Q: The target is the ribonuclease P protein component from Alphaproteobacteria.

Target sequence: MKIIPSRAGFLAARSKGEKALARGLVIQAVTRDSDEWRIGLTATKKIGNAVTRNRARRRMRALARDHLSPLAKNGMDYVLIARHDTATANWQDMAKGLQKAIRYLHRTIANGTNPNVKPDAKPNIKPIADSQSQDQS

Starting minibinder: DEEYDEEEEEYFDKLIKSIDALEKVAKKVGEEGEDFLQELISELRKEAEDPDEWFAAIELIGSNDYKDFEEFAKAANAVIKILKKKKKKKQ

Predicted complex (target, then binder):
């Protein structure tokens, strides 16, 4: 399990990466020209004191080893971003959420990594009816 | 080499705050709201021009109360339409 070693890797995930939500986590994923995958962990001071941040990092590291690694694809950088509850959230919920989010990110990146093809897939969002009865349907 | 500068920390803080607010309202409308979150976040990102616009869109949706999933989805779709119109009006 290789670590993102530099600010440039984190900035690339931030600017170009796809993002997903999971229990206790925000996850970024971005392609990189490489035959390896890498992991970055982020726990800002806003999520808590040093004890909380260190626990969050330990939990994210374990999630990456046990649940991301089996799904990770070479040529990908992943960033796990701690949330306010990363240190305390239910472990099984975090693990299931991570796996679901990684599969989602891989699907989205495969669809959106071609700059000449705009994703036409509409989100699974039910249309909102306009209260003024806007009859443009 | 875990250290990151003030700009990166501010970015992550904004991201987490925006996501937390959106998740809170999505949970209140039930499982449909939670199941919808990933697609909503992705669509907003695709239509936003930069991270600040993306955060603002998420915070706008997350700052309102919704009685059910239908109201939540309506607000989300309205924001997506606004972002799409801004992209086209730019050029």
């Amino acid at each position: 399990m290789k670590i993102i070693p530099s600010r440039a890797g984190f900035l690339a995930a931030r600017s170009k990466g796809e993002k997903a939500l999971a229990r206790g986590l925000v996850i970024q994923a971005v392609t990189r020209d490489s035959d390896e995958w890498r992991i970055g962990l982020t726990a800002t001071k806003k999520i808590g004191n040093a004890v909380t941040r260190n626990r969050a990092r330990r939990r994210m590291r374990a999630l990456a080893r046990d649940h991301l690694s089996p799904l990770a694809k070479n040529g990908m950088d992943y960033v796990l971003i701690a949330r306010h509850d990363t240190a305390t959230a239910n472990w099984q919920d975090m693990a299931k959420g991570l796996q679901k989010a990684i599969r989602y990110l891989h699907r989205t990146i495969a669809n959106g990594t071609n700059p000449n093809v705009k994703p036409d897939a509409k989100p699974n969002i039910k249309p909102i009816a306009d209260s003024q009865s806007q009859d443009q349907s | 080499d875990e250290e990151y500068d003030e700009e990166e920390e501010e970015y992550f803080d904004k991201l987490i705050k925006s996501i937390d607010a959106l998740e809170k309202v999505a949970k209140k409308v039930g499982e449909e709201g939670e199941d919808f979150l990933q697609e909503l976040i992705s669509e907003l990102r695709k239509e936003a021009e930069d991270p600040d616009e993306w955060f603002a869109a998420i915070e706008l949706i997350g700052s309102n109360d919704y009685k059910d999933f239908e109201e939540f989805a309506k607000a989300a779709n309205a924001v997506i339409k606004i972002l799409k119109k801004k992209k086209k009006k730019k050029q």

A: All structures and binding outcomes here are computed predictions, not measurements.

Q: Binder Leu15 rests against target Val26, while binder Glu23 touches target Leu21 and forms a salt bridge with Arg83. Is the Leu15Trp and Glu23Met variant worse at binding than the starting design?

A: Yes, it is predicted to be far worse, so the start remains the incumbent, the best design so far. The variant cannot be placed reliably. Tryptophan may crowd Val26, and methionine cannot pair with arginine's charge.

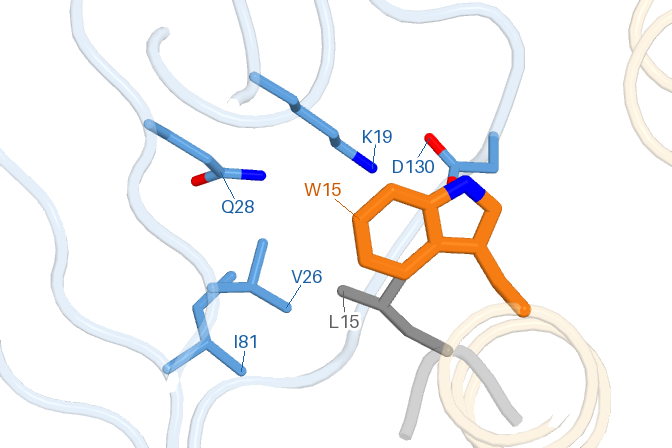
Leu15Trp near target Val26 and Ile81, with the old side chain gray, the new one orange and target residues blue. These views use one predicted model apiece and draw its polar contacts as dashes; only those that persist from model to model count as bonds in the text.

Q: Binder Leu40 has no steady partner on the target, and binder Ser42 lies against target Tyr104. Can you tell me whether Leu40Asn with Ser42Ile damages the interface?

A: Yes, predicted binding suffers, and the new contacts are uncertain. Asparagine might destabilize the binder's second helix, or isoleucine might fit poorly beside Tyr104.

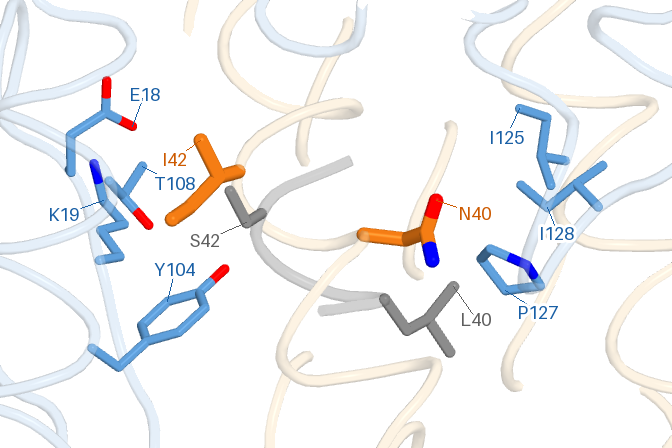
Ser42Ile and Leu40Asn with target Glu18, Tyr104 and Ile125.

Q: Binder Tyr4 touches target Thr42 and hydrogen-bonds to the Ala43 backbone. Binder Gln38 sits among target Ala20, Leu21 and Tyr104, bonding to the Leu21 backbone and, through its own backbone, to Tyr104. Does binding survive Tyr4Arg and Gln38Thr intact?

A: No, it weakens in the prediction, with no dependable arrangement. Threonine branches right beside the backbone, which may not suit this helical site, but losing the tyrosine could also matter.

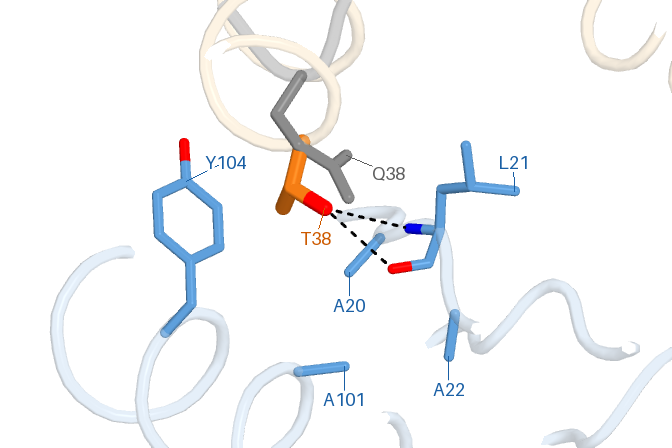
Gln38Thr among target Ala20, Leu21 and Tyr104.

Q: Binder Glu23 and Leu37 both touch target Leu21, and the glutamate pairs with target Arg83. Does Glu23Asp with Leu37Lys improve binding?

A: No, it makes predicted binding worse and leaves the docking unclear. Aspartate keeps the charge but may lack the reach, while lysine brings a charge to a hydrophobic contact.

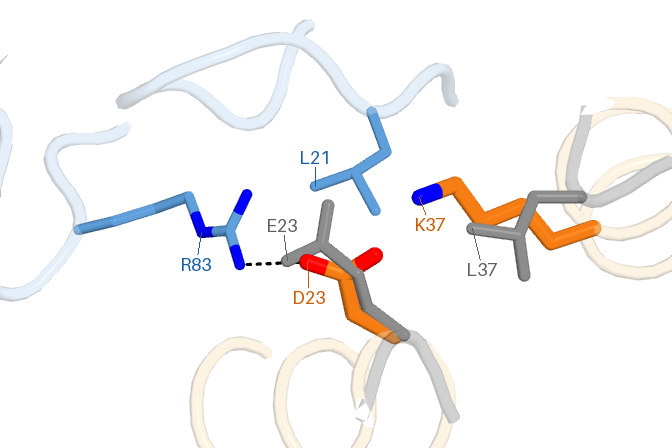
Glu23Asp and Leu37Lys beside target Leu21 and Arg83.

Q: In the binder's first helix, Asp13 hydrogen-bonds to target Thr44 and touches Lys46. Is the Asp13Ser variant worse than the incumbent?

A: No, they are predicted to be comparable, and the incumbent stays. The binder shifts, and serine keeps the Lys46 contact without the hydrogen bond, suggesting that bond is dispensable.

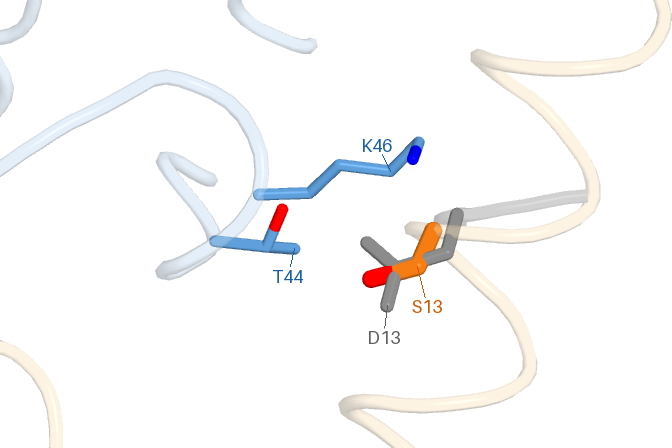
Asp13Ser beside target Thr44 and Lys46.

Q: Binder Phe36 meets target Ile125, and binder Gln38 contacts target Ala20, Leu21 and Tyr104. Would Phe36Tyr with Gln38Phe damage the interface?

A: Yes, binding is expected to suffer. No trustworthy complex emerges to explain why. The added hydroxyl may be unwelcome near Ile125, though this pair alone cannot separate the two changes.

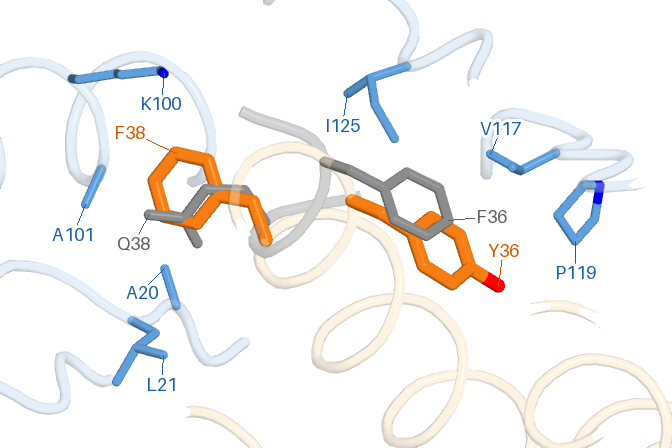
Gln38Phe and Phe36Tyr with target Ala20, Leu21 and Ile125.

Q: Binder Glu2 grazes target Arg57, and binder Glu39 grazes target Tyr104, Pro123 and Asn124. Does binding survive Glu2Lys and Glu39Asp intact?

A: Yes, it is predicted to hold, though neither change is kept. Lys2 finds no lasting partner, while Asp39 hydrogen-bonds to Tyr104. That gain may be offset as the binder shifts, losing its Tyr4 bond to target Ala43 and its Ile19 contact with target Val26.

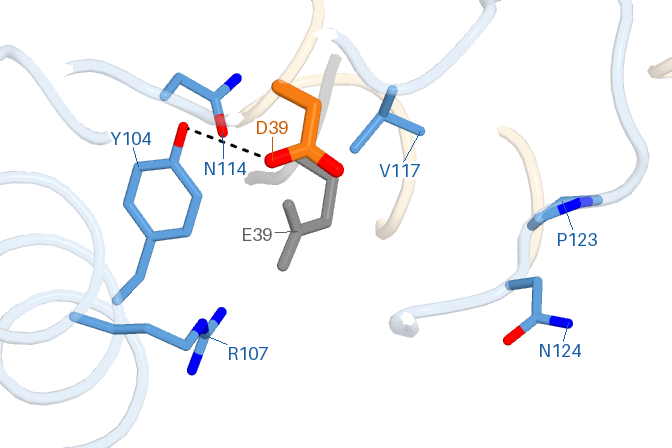
Glu39Asp near target Tyr104, Pro123 and Asn124.

Q: Binder Ile41 leans on target Leu21, and binder Glu43 just brushes target Ala121. Does Ile41Tyr with Glu43Trp improve binding?

A: No, modelled binding is far worse, and the binder's position is unresolved. Two large rings on the second helix may be too bulky, particularly beside Leu21.

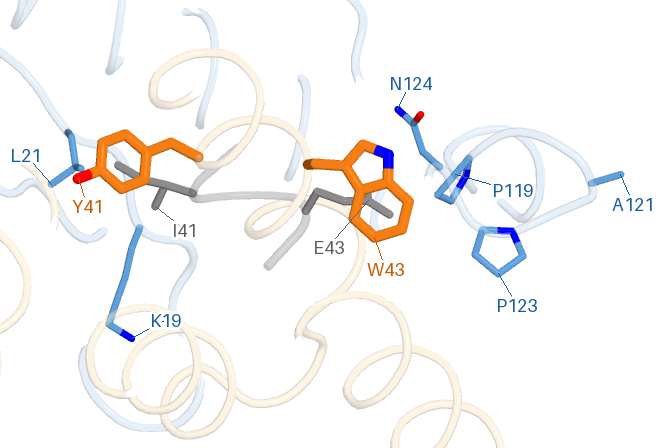
Glu43Trp and Ile41Tyr with target Lys19, Leu21 and Ala121.

Q: Binder Asp13 contacts target Thr44 and Lys46, and binder Glu23 contacts target Leu21 and Arg83. Is the Asp13Glu and Glu23Ala variant worse than the incumbent?

A: Yes, it is predicted to be worse, with no reliable geometry. Alanine cannot form the Arg83 salt bridge, a plausible cause, although the longer side chain at position 13 could contribute.

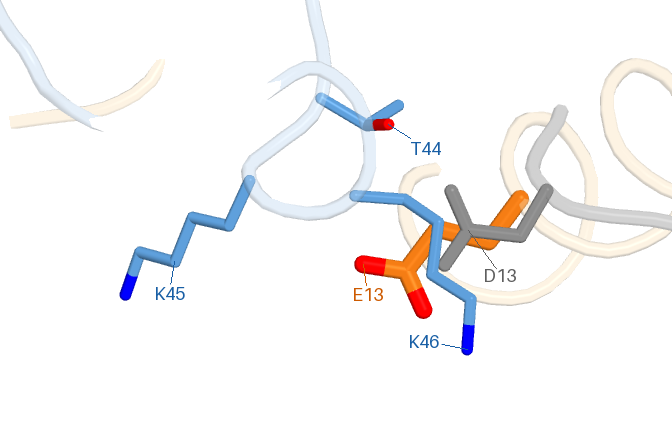
Asp13Glu near target Thr44, Lys45 and Lys46.

Q: Binder Glu7 only skims target Arg14. Can you tell me whether Glu7Gln damages the interface?

A: No, predicted binding holds, and the incumbent is retained. Glutamine makes no steady contact, and binder Arg45 loses its bond to the backbone of target Gly17. The charge at position 7 seems to add little in this arrangement.

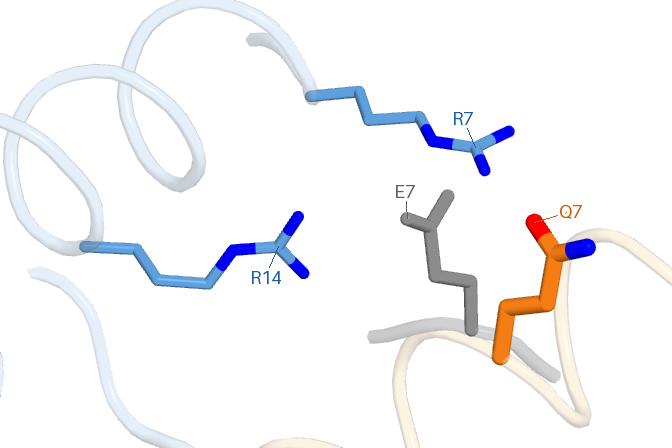
Glu7Gln near target Arg7 and Arg14.

Q: Binder Tyr11 lies against target Arg14 and hydrogen-bonds to Gln28, while binder Glu23 pairs with target Arg83. Does binding survive Tyr11Phe and Glu23Lys intact?

A: No, it is predicted to weaken sharply, and the contacts cannot be assigned. Phenylalanine lacks the hydrogen-bonding hydroxyl, and lysine probably repels Arg83.

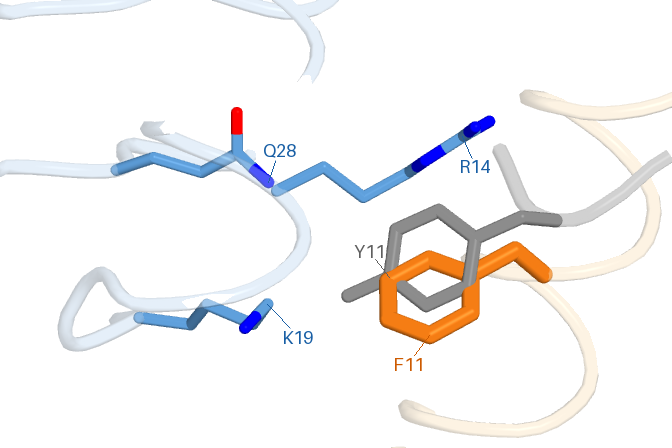
Tyr11Phe with target Arg14, Lys19 and Gln28.

Q: Binder Asp5 forms a salt bridge with target Arg7, and binder Ile19 sits against target Leu21 and Val26. Does Asp5Ser with Ile19Phe improve binding?

A: Yes, predicted binding improves, and this variant becomes the incumbent. Ser5 has no steady partner, while Phe19 keeps both hydrophobic contacts. The binder shifts, losing hydrogen bonds from its Tyr4 and Asp13, and its Ile16 contact with target Ile81. The larger ring may cover the patch on the target's strands better, but neither change is isolated.

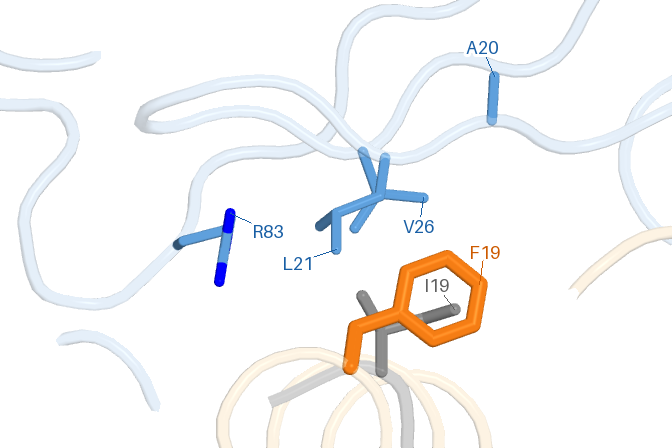
Ile19Phe beside target Leu21 and Val26.

Q: Binder Leu15 now lightly touches target Val26 and Ile81, and binder Ala78 has no stable target contact. Is the Leu15Asn and Ala78Leu variant worse than the incumbent?

A: Yes, far worse in the prediction, without a credible placement. Polar asparagine may suit those hydrophobic neighbors poorly, or leucine may disturb the packing of the binder's fourth helix.

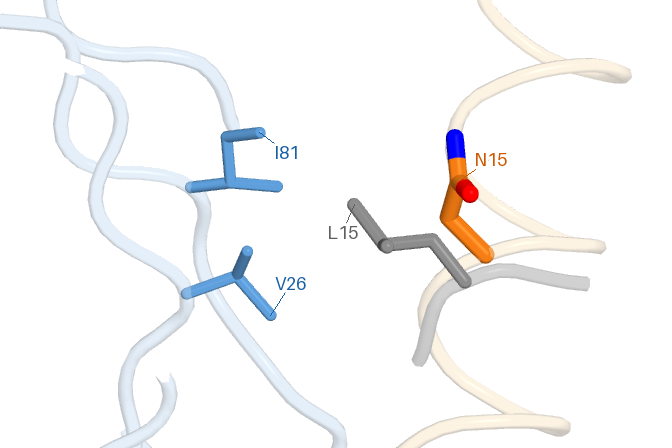
Leu15Asn near target Val26 and Ile81.

Q: Binder Gln38 still touches target Ala20 and Tyr104 and bonds to the Leu21 backbone. Would Gln38Val damage the interface?

A: Yes, binding is expected to suffer greatly, and no clear complex forms in the model. Valine's side chain cannot hydrogen-bond and, like threonine's, branches at the beta carbon. That shape may fit badly here or strain the helix.

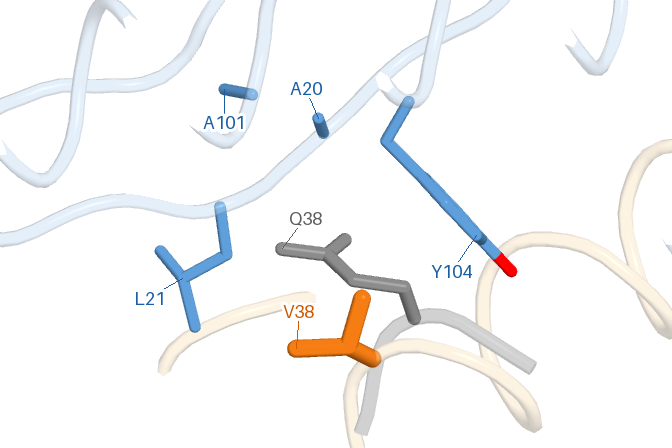
Gln38Val among target Ala20, Leu21 and Tyr104.

Q: Starting from that same glutamine, between target Ala20, Leu21 and Tyr104, does binding survive Gln38Phe alone?

A: Yes, and predicted binding improves greatly, making this the incumbent. Phenylalanine gives up the Leu21 bond but contacts target Ala20, Lys100, Ala101 and Tyr104, keeping its backbone bond to Tyr104. Broader packing probably outweighs the loss. As the binder shifts, its Tyr4 regains target Ala43, its Glu39 meets target Asn114, and its Ser42 leaves Tyr104. The earlier setback with this change may therefore reflect Phe36Tyr or the different incumbent.

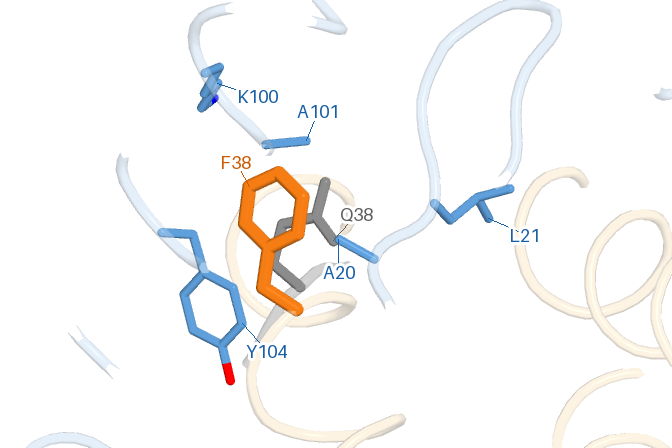
Gln38Phe among target Ala20, Lys100, Ala101 and Tyr104.

Q: Binder Glu9 lies against target Thr44 and Lys45 and bonds to the backbone of Lys45 and Lys46. Binder Glu43 forms a salt bridge with target Lys118. Does Glu9Asp with Glu43Arg improve binding?

A: No, it makes computed binding far worse. In the shifted complex, Asp9 only grazes that loop, Arg43 merely brushes target Pro127, and binder Glu39 loses target Asn114. Aspartate seems too short for the backbone bonds, and the charge reversal removes the salt bridge.

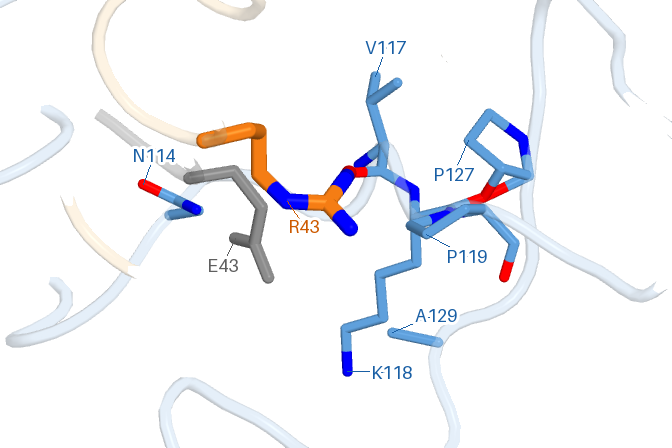
Glu43Arg near target Lys118 and Pro127.

Q: Binder Phe38 sits against target Ala20, Lys100, Ala101 and Tyr104, and binder Ser42 now hydrogen-bonds to target Glu18. Is the Phe38Asn and Ser42His variant worse than the incumbent?

A: No, it is predicted to be better, and both changes carry forward. Asn38 keeps Ala20 and Tyr104 and restores the bond to the target's Leu21 backbone. His42 bonds to Glu18 and also reaches target Thr108. Together these may outweigh what the shifted binder loses, including its Glu39 contact with target Asn114 and its Glu43 bridge to target Lys118.

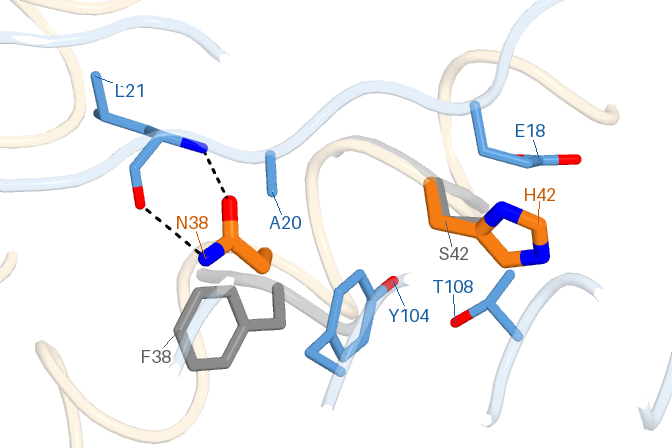
Phe38Asn and Ser42His with target Glu18, Leu21, Tyr104 and Thr108, the old binder overlaid on the new pose.

Q: Binder Glu7 now forms a salt bridge with target Arg14, while binder Glu9 touches target Thr44 and bonds to the Lys45 backbone. Can you tell me whether Glu7Asp with Glu9Asp damages the interface?

A: Yes, predicted binding suffers. Asp7 loses the bridge and Asp9 only skims Thr44. The binder shifts, loosening its Tyr4 packing, though its Asp13 and Leu15 recover contacts with target Thr44 and Val26. With charge unchanged, lost reach is the likely cause.

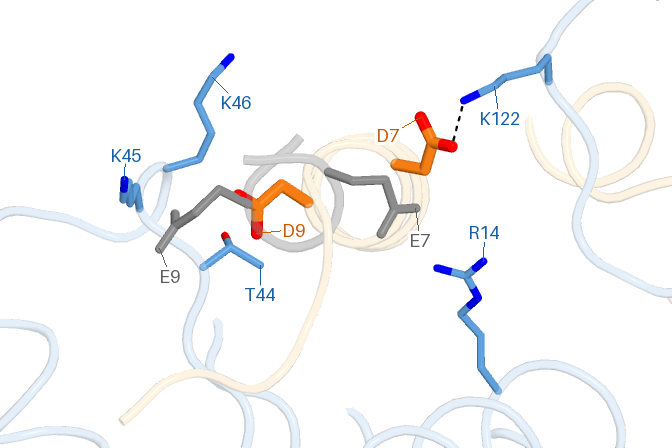
Glu9Asp and Glu7Asp near target Arg14, Thr44 and Lys45.

Q: Which design is best overall?

A: The one carrying Asp5Ser, Ile19Phe, Gln38Asn and Ser42His. It is predicted to bind far better than the start, with a confidently modelled interface.

Final sequence: DEEYSEEEEEYFDKLIKSFDALEKVAKKVGEEGEDFLNELIHELRKEAEDPDEWFAAIELIGSNDYKDFEEFAKAANAVIKILKKKKKKKQ

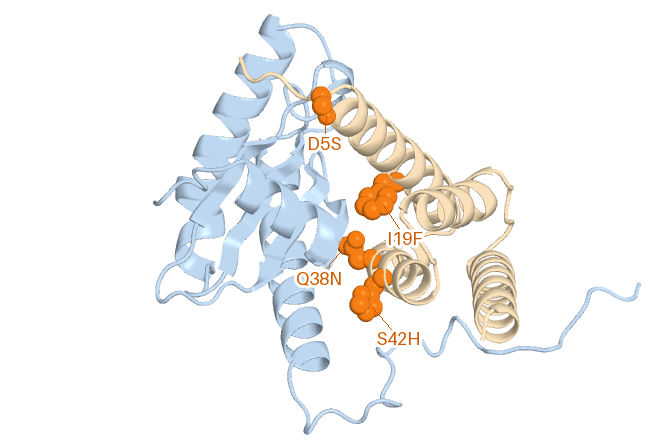
The final complex, with the target pale blue, the binder pale orange and side chains that differ from the start as orange spheres.

Q: What does this target want from a binder?

A: The predictions favor aromatic packing flanked by acidic side chains. On the binder's first helix, Phe19 covers target Leu21 and Val26, while binder Tyr11 and Phe12 meet target Arg14, the latter also reaching Thr42, Thr44 and Ile81. Binder Glu7 and Glu8 pair with target Arg14 and Arg7, and binder Asp20 and Glu23 with target Arg83. Binder Tyr4 and Glu9 bond to the target's backbone at Ala43 and Lys45.

On the second helix, they favor asparagine or phenylalanine at position 38, against target Ala20 and Tyr104. The best combination pairs asparagine with histidine at 42, facing target Glu18 and Thr108.

They disfavor beta-branched residues at binder position 38. Shortening binder Glu9, replacing its Glu23, and putting tryptophan or asparagine at 15 or tyrosine at 41 also look unfavorable, although that evidence comes only from paired changes.